# Recognizing a charged surface on a Spo0A homolog

A binder that covers a charged surface must displace water from it, and pays for every polar group left without a partner. This site on a Stage 0 sporulation protein A homolog posed that problem, with acidic and basic side chains surrounding a small hydrophobic patch. All structures, and every gain or loss described here, came from computation rather than measurement.

Target sequence: MKIMIVEDDLLIRNQLKKELEQWEYTIIDVEDFSKTLSIFEDSEPDLVLMDIKLPIYDGYHFTKRIRSISSVPIIFISSRSDNMDQIMALEMGADDFISKPFDMDFLITKIKSSLRRAYTYDSSDKKDALVLIIHINGLKELRYDEFKYTLSFDERTVELTKTENTIFKKLVNNIGNYVTRDSLIQECWQGDDYIDENTLFVNISRLRKKLSSIGLDNFITTKKNVGYRIENANL

Starting minibinder: SDAEFFAREQRRIQREQAKFLQAFLADNGLTLEDYKNPGLRTAEKAKQFAQYRELAEDLYDYLVEKAEERYRRRQ

Folding the sequences together gives this model.
């Protein structure tokens, strides 16, 4: 995966390159910003990190030019975090943005999420492996896409809310084992979803209803005073 | 005092239980009258309220556990 970085701050650019190369991304630097579009065309990056403020042109200029020839994921890097910058990013065709100063782990999470959304349907069997397939007794499969928040079973599809997805992902990642009530609440808080105690139980009820609507009754089981489990039915 | 602490925790537990009941009724197209009148429920409604009861009992136990933890830390 190739990531093009358009950033005029040398310290930030070098830090980004170092960290992203540790994640095995190939980095394409832009040193002469007047050549940004030609470098994009020649290198064919899989994702672009675009600073909004650049010496000669702004990042919106290059985004508009890139969008005329490509649907590549573009994440804006902004030193302004107000709603105007977010609105402008979306109007100009950006896929996401992040404010300076940023957490590198959070940026890497955004990059991974954007790449999965962009290339899951256009690619080989390798990208199909990003959709979790849970075999239910016999020949039927539950398909879970944690990034699209979808569950598909028996030709029926339901969409999860962000909080429901956070809970379901935790249960799936621990399939066959009980996940404690405290662990589920803490997982939601780490994902910027604050929930109180009743809200966990509301969301379990909603998940059960959605699973039932696609034919999976009793898929999430309760162990009194412990937590919840998706049984390893097959496994 | 201990009495004031547990009175406050009881009110909190009652409020959390009420929030869960209200959300469950709304999410399932059920009414408070359906909840109050078990003998008038259809088989489907009875199944829905069995699921409610399972979660509501677990919520109660969890809230009590948290109240006891807060009490111990206060000591």
């Amino acid at each position: 995966m190739k990531i093009m970085i358009v950033e005029d701050d040398l310290l930030i650019r070098n830090q980004l390159k170092k960290e992203l190369e540790q994640w095995e991304y190939t980095i394409i630097d832009v040193e002469d910003f007047s050549k940004t579009l030609s470098i994009f065309e020649d290198s064919e990056p899989d994702l672009v990190l675009m600073d909004i403020k650049l010496p000669i042109y702004d990042g919106y200029h290059f985004t508009k030019r890139i969008r005329s020839i490509s649907s590549v994921p573009i994440i804006f890097i902004s030193s302004r975090s107000d709603n105007m910058d977010q609105i402008m990013a979306l109007e100009m065709g950006a896929d996401d943005f992040i404010s300076k100063p940023f957490d590198m782990d959070f940026l890497i999470t955004k990059i991974k999420s954007s790449l999965r959304r962009a290339y899951t349907y256009d690619s080989s069997d390798k990208k199909d492996a990003l959709v979790l397939i849970i075999h239910i007794n016999g020949l039927k499969e539950l398909r879970y896409d944690e990034f699209k928040y979808t569950l598909s079973f028996d030709e029926r599809t339901v969409e999860l809310t962000k909080t429901e997805n956070t809970i379901f992902k935790k249960l799936v990642n621990n399939i066959g084992n009980y996940v404690t009530r405290d662990s589920l609440i803490q997982e939601c808080w780490q994902g910027d979803d604050y929930i109180d105690e009743n809200t966990l139980f509301v969301n379990i009820s909603r998940l059960r209803k959605k699973l039932s609507s696609i034919g999976l009754d009793n898929f999430i089981t309760t162990k009194k005073n412990v937590g919840y489990r998706i049984e390893n039915a097959n496994l | 005092s201990d009495a004031e602490f547990f009175a406050r925790e009881q009110r909190r537990i009652q409020r959390e239980q009420a929030k869960f009941l209200q959300a469950f009724l709304a999410d399932n197209g059920l009414t408070l009258e359906d909840y109050k009148n078990p003998g008038l429920r259809t088989a489907e409604k009875a199944k829905q309220f069995a699921q409610y009861r399972e979660l509501a009992e677990d919520l109660y136990d969890y809230l009590v556990e948290k109240a006891e933890e807060r009490y111990r830390r206060r000591q």

The 75-residue binder presented helices 1 and 3 to the site, and every residue numbered above 75 belongs to the target. Each variant was built on the working design, the best found up to that point, and compared with it.

## The surface around Asn198 and Phe201

For the K19R+A23Q+L59Y variant, the predicted result was a loss of binding relative to the starting design. Arg19 added a salt bridge to target Asp196, and Gln23 lay against Val202 as alanine had. Tyr59 kept the leucine's packing on Asn198 and Phe201, reached Glu197 and hydrogen-bonded to the Asn198 backbone. However, binder Glu16 lost a hydrogen bond to Asn198, so the larger side chains may have disturbed their neighbour.

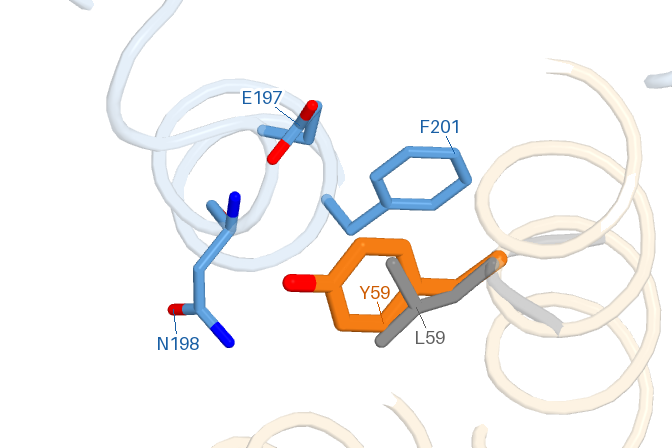
L59Y beside target Glu197, Asn198 and Phe201, with the old side chain gray, the new one orange and target residues blue. Throughout, dashed lines are the polar contacts of just the one model drawn; the text counts only contacts that most of the models share.

With E16T+Y62R+R70P, the complex was predicted to be far less stable. No reliable pose emerged, leaving only the old contacts as evidence. Glu16 had hydrogen-bonded to Asn198, while Tyr62 had lain against target Arg181, Asp182, Ile185, Glu197 and Phe201 and hydrogen-bonded to Asp182. Arginine probably could not replace that broad ring, and proline at the peripheral position 70 risked breaking helix 3.

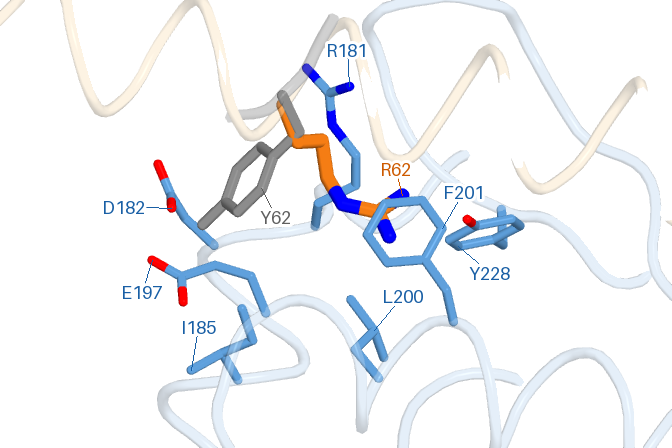
Y62R overlaid on the earlier pose, near target Arg181, Asp182, Ile185 and Phe201.

When the binder carried K19R+L59I+L63M, its predicted affinity fell steeply, and the model could not place it with confidence. Lys19 had rested on Asn198, Leu59 on Asn198 and Phe201, and Leu63 on Glu197. These conservative changes gave no obvious explanation, although isoleucine branches nearer the backbone and may have fitted differently.

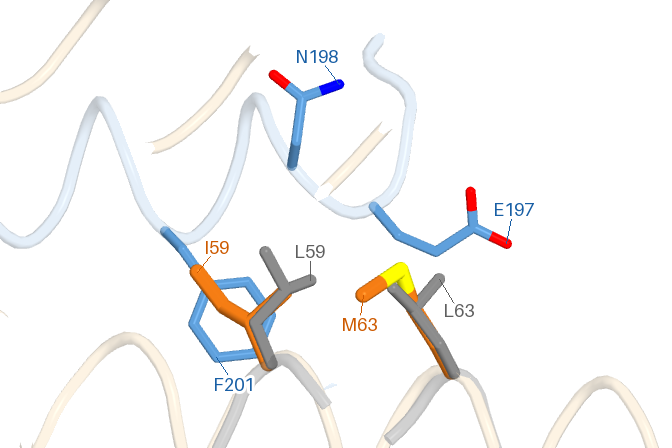
L59I and L63M overlaid on the earlier pose, with target Glu197, Asn198 and Phe201.

## Helix 1 and the acidic pair

If R12N+E16D+D61R were made, the calculations suggested, binding would be severely compromised. The variant had no dependable pose. It gave up the salt bridge from Arg12 to target Glu197, and Asp16 kept a negative charge near Asp196 and Glu197 with less reach toward Asn198. Arg61 replaced an aspartate that had touched Asn225, putting positive charge near target Lys224.

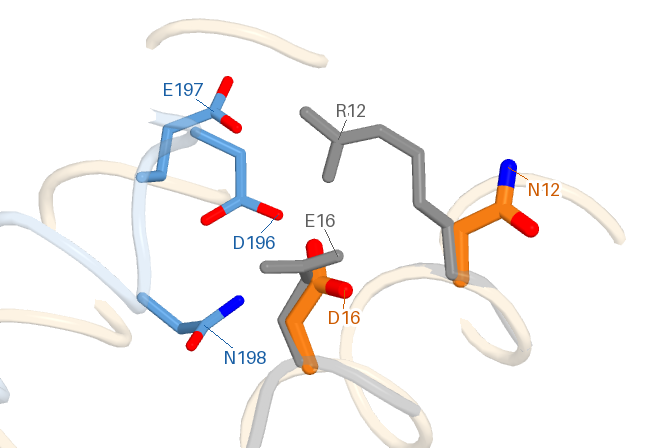
E16D and R12N overlaid on the earlier pose, facing target Asp196, Glu197 and Asn198.

In the R12F+E16S+D27T variant, predicted recognition of the target was much poorer, and the binding mode was uncertain. Phenylalanine and threonine could not reproduce the salt bridges from Arg12 to Glu197 and from Asp27 to Arg206. Serine removed the repulsive charge at position 16 but was probably too short to reach Asn198.

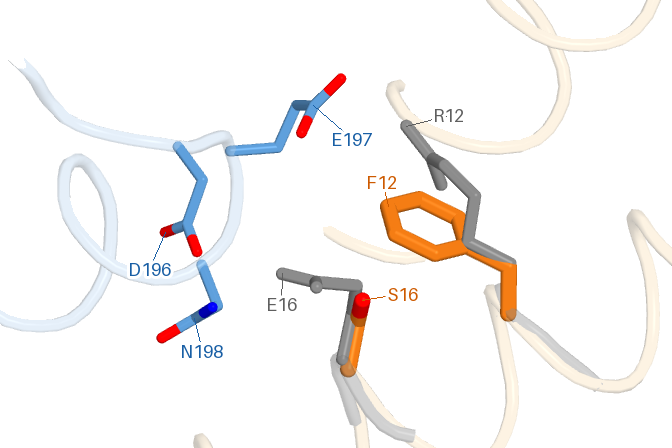
E16S and R12F overlaid on the earlier pose, near target Asp196, Glu197 and Asn198.

## Helix 3 along the basic residues

Computed binding of the F24V+E54K+L55I variant showed a large loss, with no credible pose. Glu54 had paired with target Arg208 and hydrogen-bonded to Thr222, so lysine plausibly turned attraction into repulsion. Isoleucine reshaped the side chain that had nestled against Ile204, Ser205 and Tyr228. Phe24 had only grazed Ser205, though shrinking it could have loosened the binder's own fold.

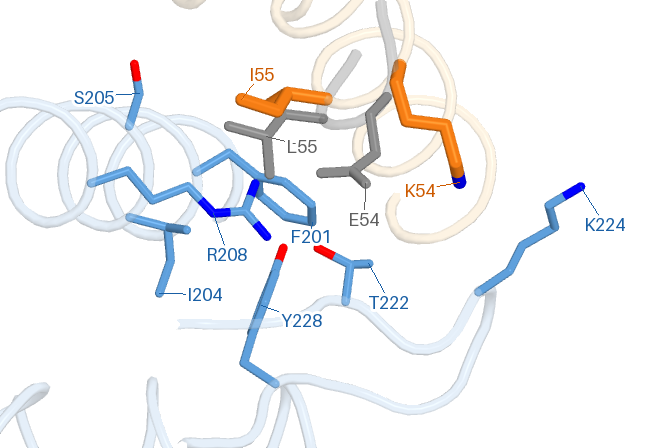
L55I and E54K overlaid on the earlier pose, with target Ile204, Ser205, Arg208 and Tyr228.

Once the binder acquired F20Q+E54S+D58E, the modelled complex was far less stable and its geometry unresolved. Gln20 put a polar amide where phenylalanine had covered Phe201 and Val202, and Ser54 could not supply the charge that paired with Arg208. Asp58 had bridged to Arg181 and hydrogen-bonded to Tyr228 and the Asn225 backbone, an arrangement that the longer glutamate may have overshot.

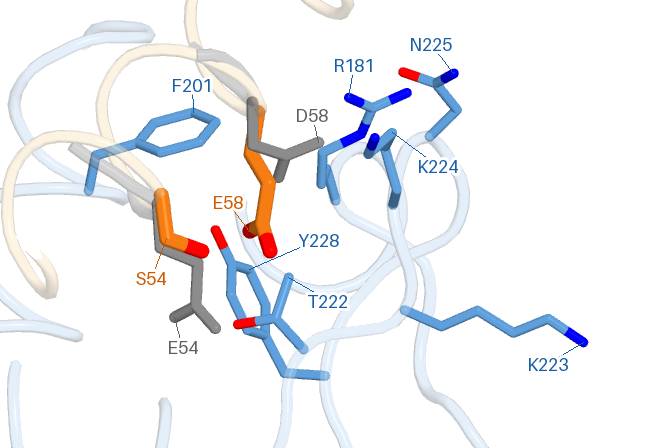
D58E and E54S overlaid on the earlier pose, near target Arg181, Thr222, Asn225 and Tyr228.

With E16K+D58Y+Y62F in place, predicted affinity dropped sharply, and no trustworthy pose was found. Lysine suited the acidic surroundings of position 16 in charge, though perhaps not in hydrogen bonding. Meanwhile, Tyr58 replaced the carboxylate facing Arg181 with a bulky ring, and Phe62 lacked the hydroxyl that could bond to Asp182.

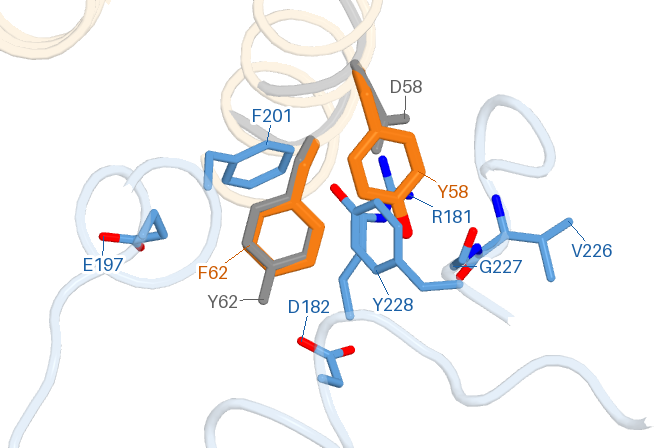
D58Y and Y62F overlaid on the earlier pose, with target Arg181, Asp182, Phe201 and Tyr228.

## Glu197 and the surrounding polar groups

Making R12Y+E16Q+K45Q was predicted to improve binding, and this variant became the working design. Tyr12 traded the salt bridge to Glu197 for packing and a hydrogen bond. Gln16 still hydrogen-bonded to Asn198 and now rested against Asp196, while position 45 had no persistent target contact in either form. Glutamine offers glutamate's reach without its charge, so relief of repulsion was a plausible cause, although no variant isolated it.

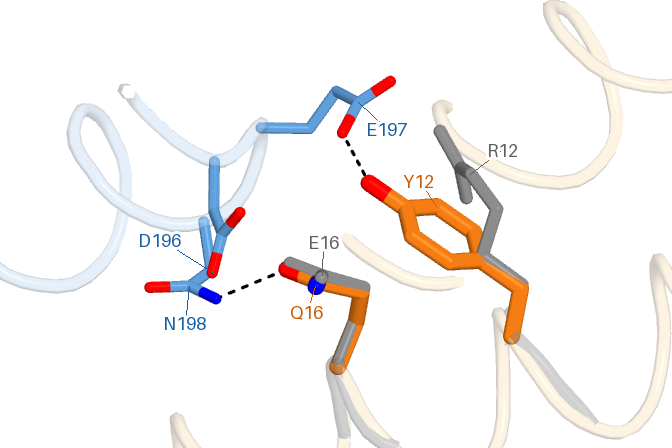
E16Q and R12Y beside target Asp196, Glu197 and Asn198.

In the Q16E+Y62R+L63Q variant, computed recognition was far poorer than in the working design, with no convincing pose. Glu16 returned a negative charge to the acidic pair, Arg62 again removed the broadly packed ring, and Gln63 replaced the leucine lying on Glu197. Both variants containing Y62R thus fared badly, but each carried other mutations.

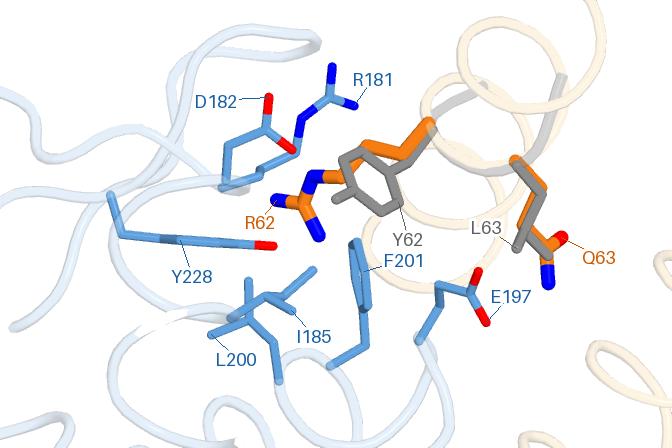
Y62R and L63Q overlaid on the earlier pose, near target Asp182, Ile185, Glu197 and Phe201.

For E54Q+D61W+K66Y, the prediction was a large loss of binding, and the binder's position was left in doubt. In the working design's lineage, Glu54 had paired with Arg208 and Lys66 with Asp182, and neutral replacements could form neither salt bridge. Tryptophan also added bulk beside Asn225. Removing an acid probably helps only where that acid faces like charge.

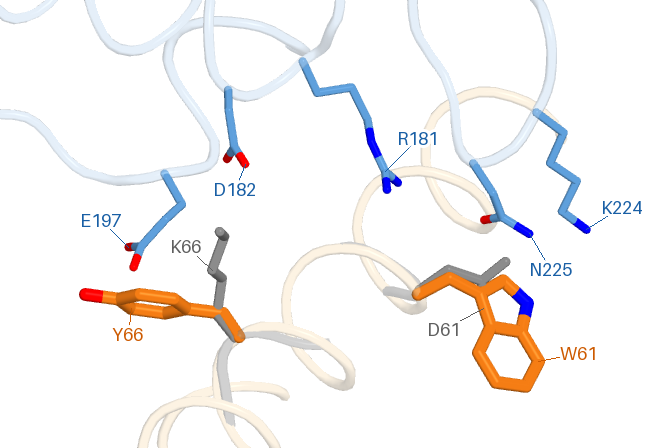
D61W and K66Y overlaid on the earlier pose, with target Asp182, Lys224 and Asn225.

With Y12R+Y52F+R53D, the complex was predicted to be more stable, and all three mutations entered the working design. The restored Arg12 regained its salt bridge to Glu197, and Gln16 added a hydrogen bond to that residue, although Asp58 lost its bond to Tyr228. Positions 52 and 53 made no lasting target contact before or after, so any contribution was presumably indirect. The return to arginine suggested that Tyr12 had not been essential to the earlier gain.

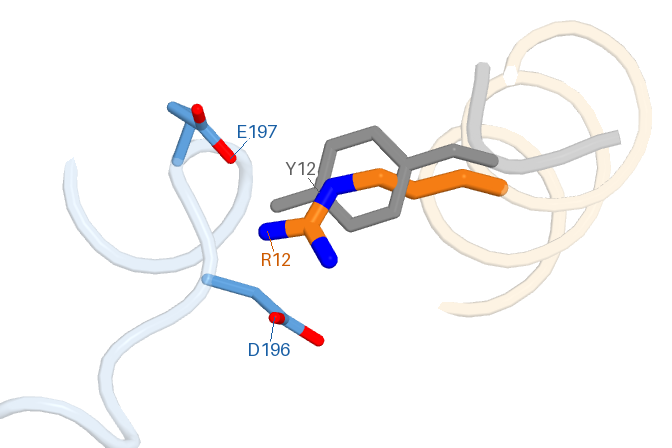
Y12R beside target Asp196 and Glu197.

## Position 59 and its neighbours across the helices

When the binder carried R12Y+K19R+L59F, its expected affinity fell. Tyr12 again exchanged the Glu197 salt bridge for packing and a hydrogen bond. Lys19 had by now paired with Asp196 and touched Ile87, whereas Arg19 kept the pairing but lay on Asn198. Phe59 met the same residues as leucine. Gln16 lost its packing on Asp196 and its hydrogen bonds to Glu197, which may have outweighed its new bond to Asp196 and the recovered Asp58–Tyr228 bond.

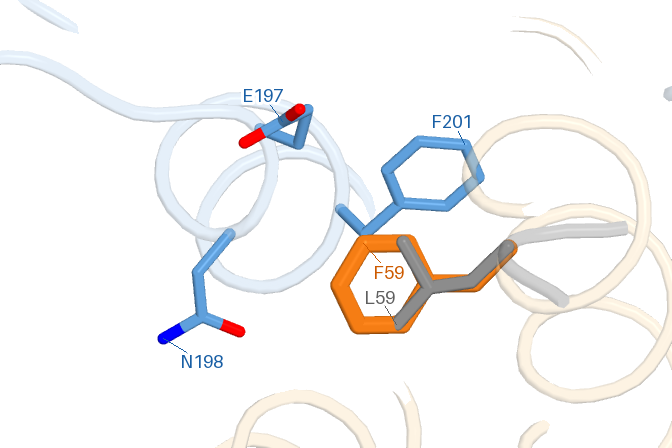
L59F against target Glu197, Asn198 and Phe201.

If R8D+D53K+L59Y were made, predicted binding would be badly compromised. Tyr59 added hydrogen bonds to Asn198, and Asp58 regained Tyr228. Gln16 made a backbone hydrogen bond with Asn198 but again lost its packing on Asp196 and its bonds to Glu197. Every ring tried at position 59 thus coincided with altered bonding at position 16, hinting at crowding. The contacts did not explain the size of the loss, and the charge reversals at positions 8 and 53, neither in steady contact with the target, may have contributed.

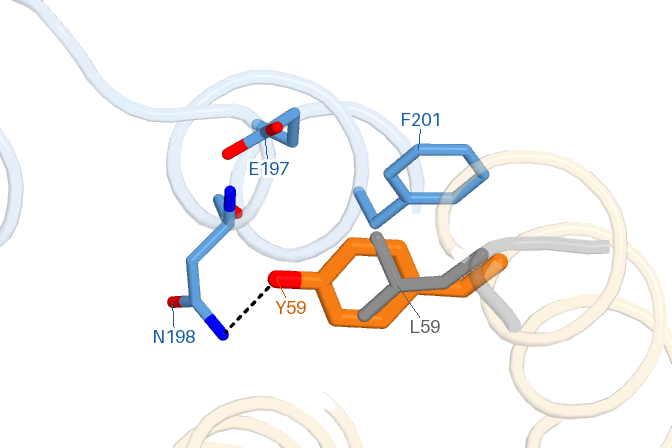
L59Y against target Glu197, Asn198 and Phe201.

In the F24L+L59A+L63E variant, predicted recognition was much poorer, and no pose could be trusted. Alanine probably left a gap where Leu59 had covered Glu197, Asn198 and Phe201, while Glu63 set an acid against Glu197. Leu24 trimmed a residue with little direct role in the interface.

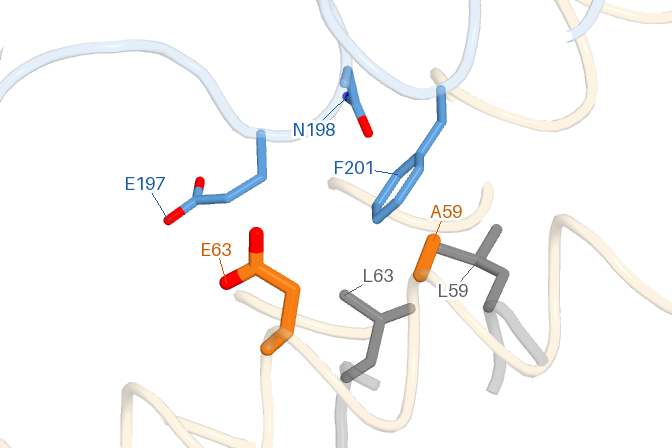
L59A and L63E overlaid on the earlier pose, with target Glu197, Asn198 and Phe201.

## The assembled interface

The best design was the Y12R+Y52F+R53D variant, which differed from the start by E16Q+K45Q+Y52F+R53D. It was predicted to bind far better than the start, with a confidently modelled interface.

Final sequence: SDAEFFAREQRRIQRQQAKFLQAFLADNGLTLEDYKNPGLRTAEQAKQFAQFDELAEDLYDYLVEKAEERYRRRQ

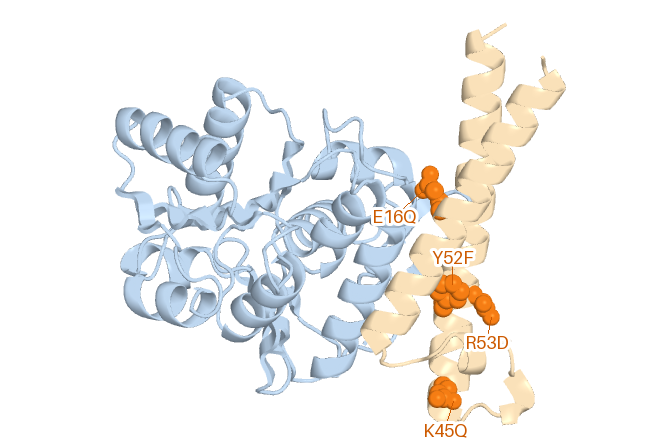
The final complex, with the target pale blue, the binder pale orange and side chains that differ from the start as orange spheres.

## What the target asks of a binder

Because mutations always came in groups, the preferences at individual positions remained inferences. The predictions favored a hydrophobic centre, with binder Phe20 and Ala23 over the Phe201–Val202 patch, Leu55 against Ile204 and Tyr228, Leu59 on Phe201 and Leu63 on Glu197. Tyr62 supplied both a broad ring and a hydrogen bond to Asp182.

Around this centre, they favored complementary charge. Binder Arg12 and Arg70 met Glu197, Lys19 met Asp196, and Lys66 met Asp182. Binder Asp27 met Arg206, Glu54 met Arg208, Asp58 and Glu65 met Arg181, and Asp61 met Lys224. Position 16 appeared best served by a neutral amide long enough to bond with Glu197 and Asn198.

The predictions argued against acids at positions 16 and 63, removing established salt bridges without a compensating contact, and replacing Tyr62. Larger, smaller and differently branched substitutes for Leu59 all appeared in poorer variants, even when they added hydrogen bonds.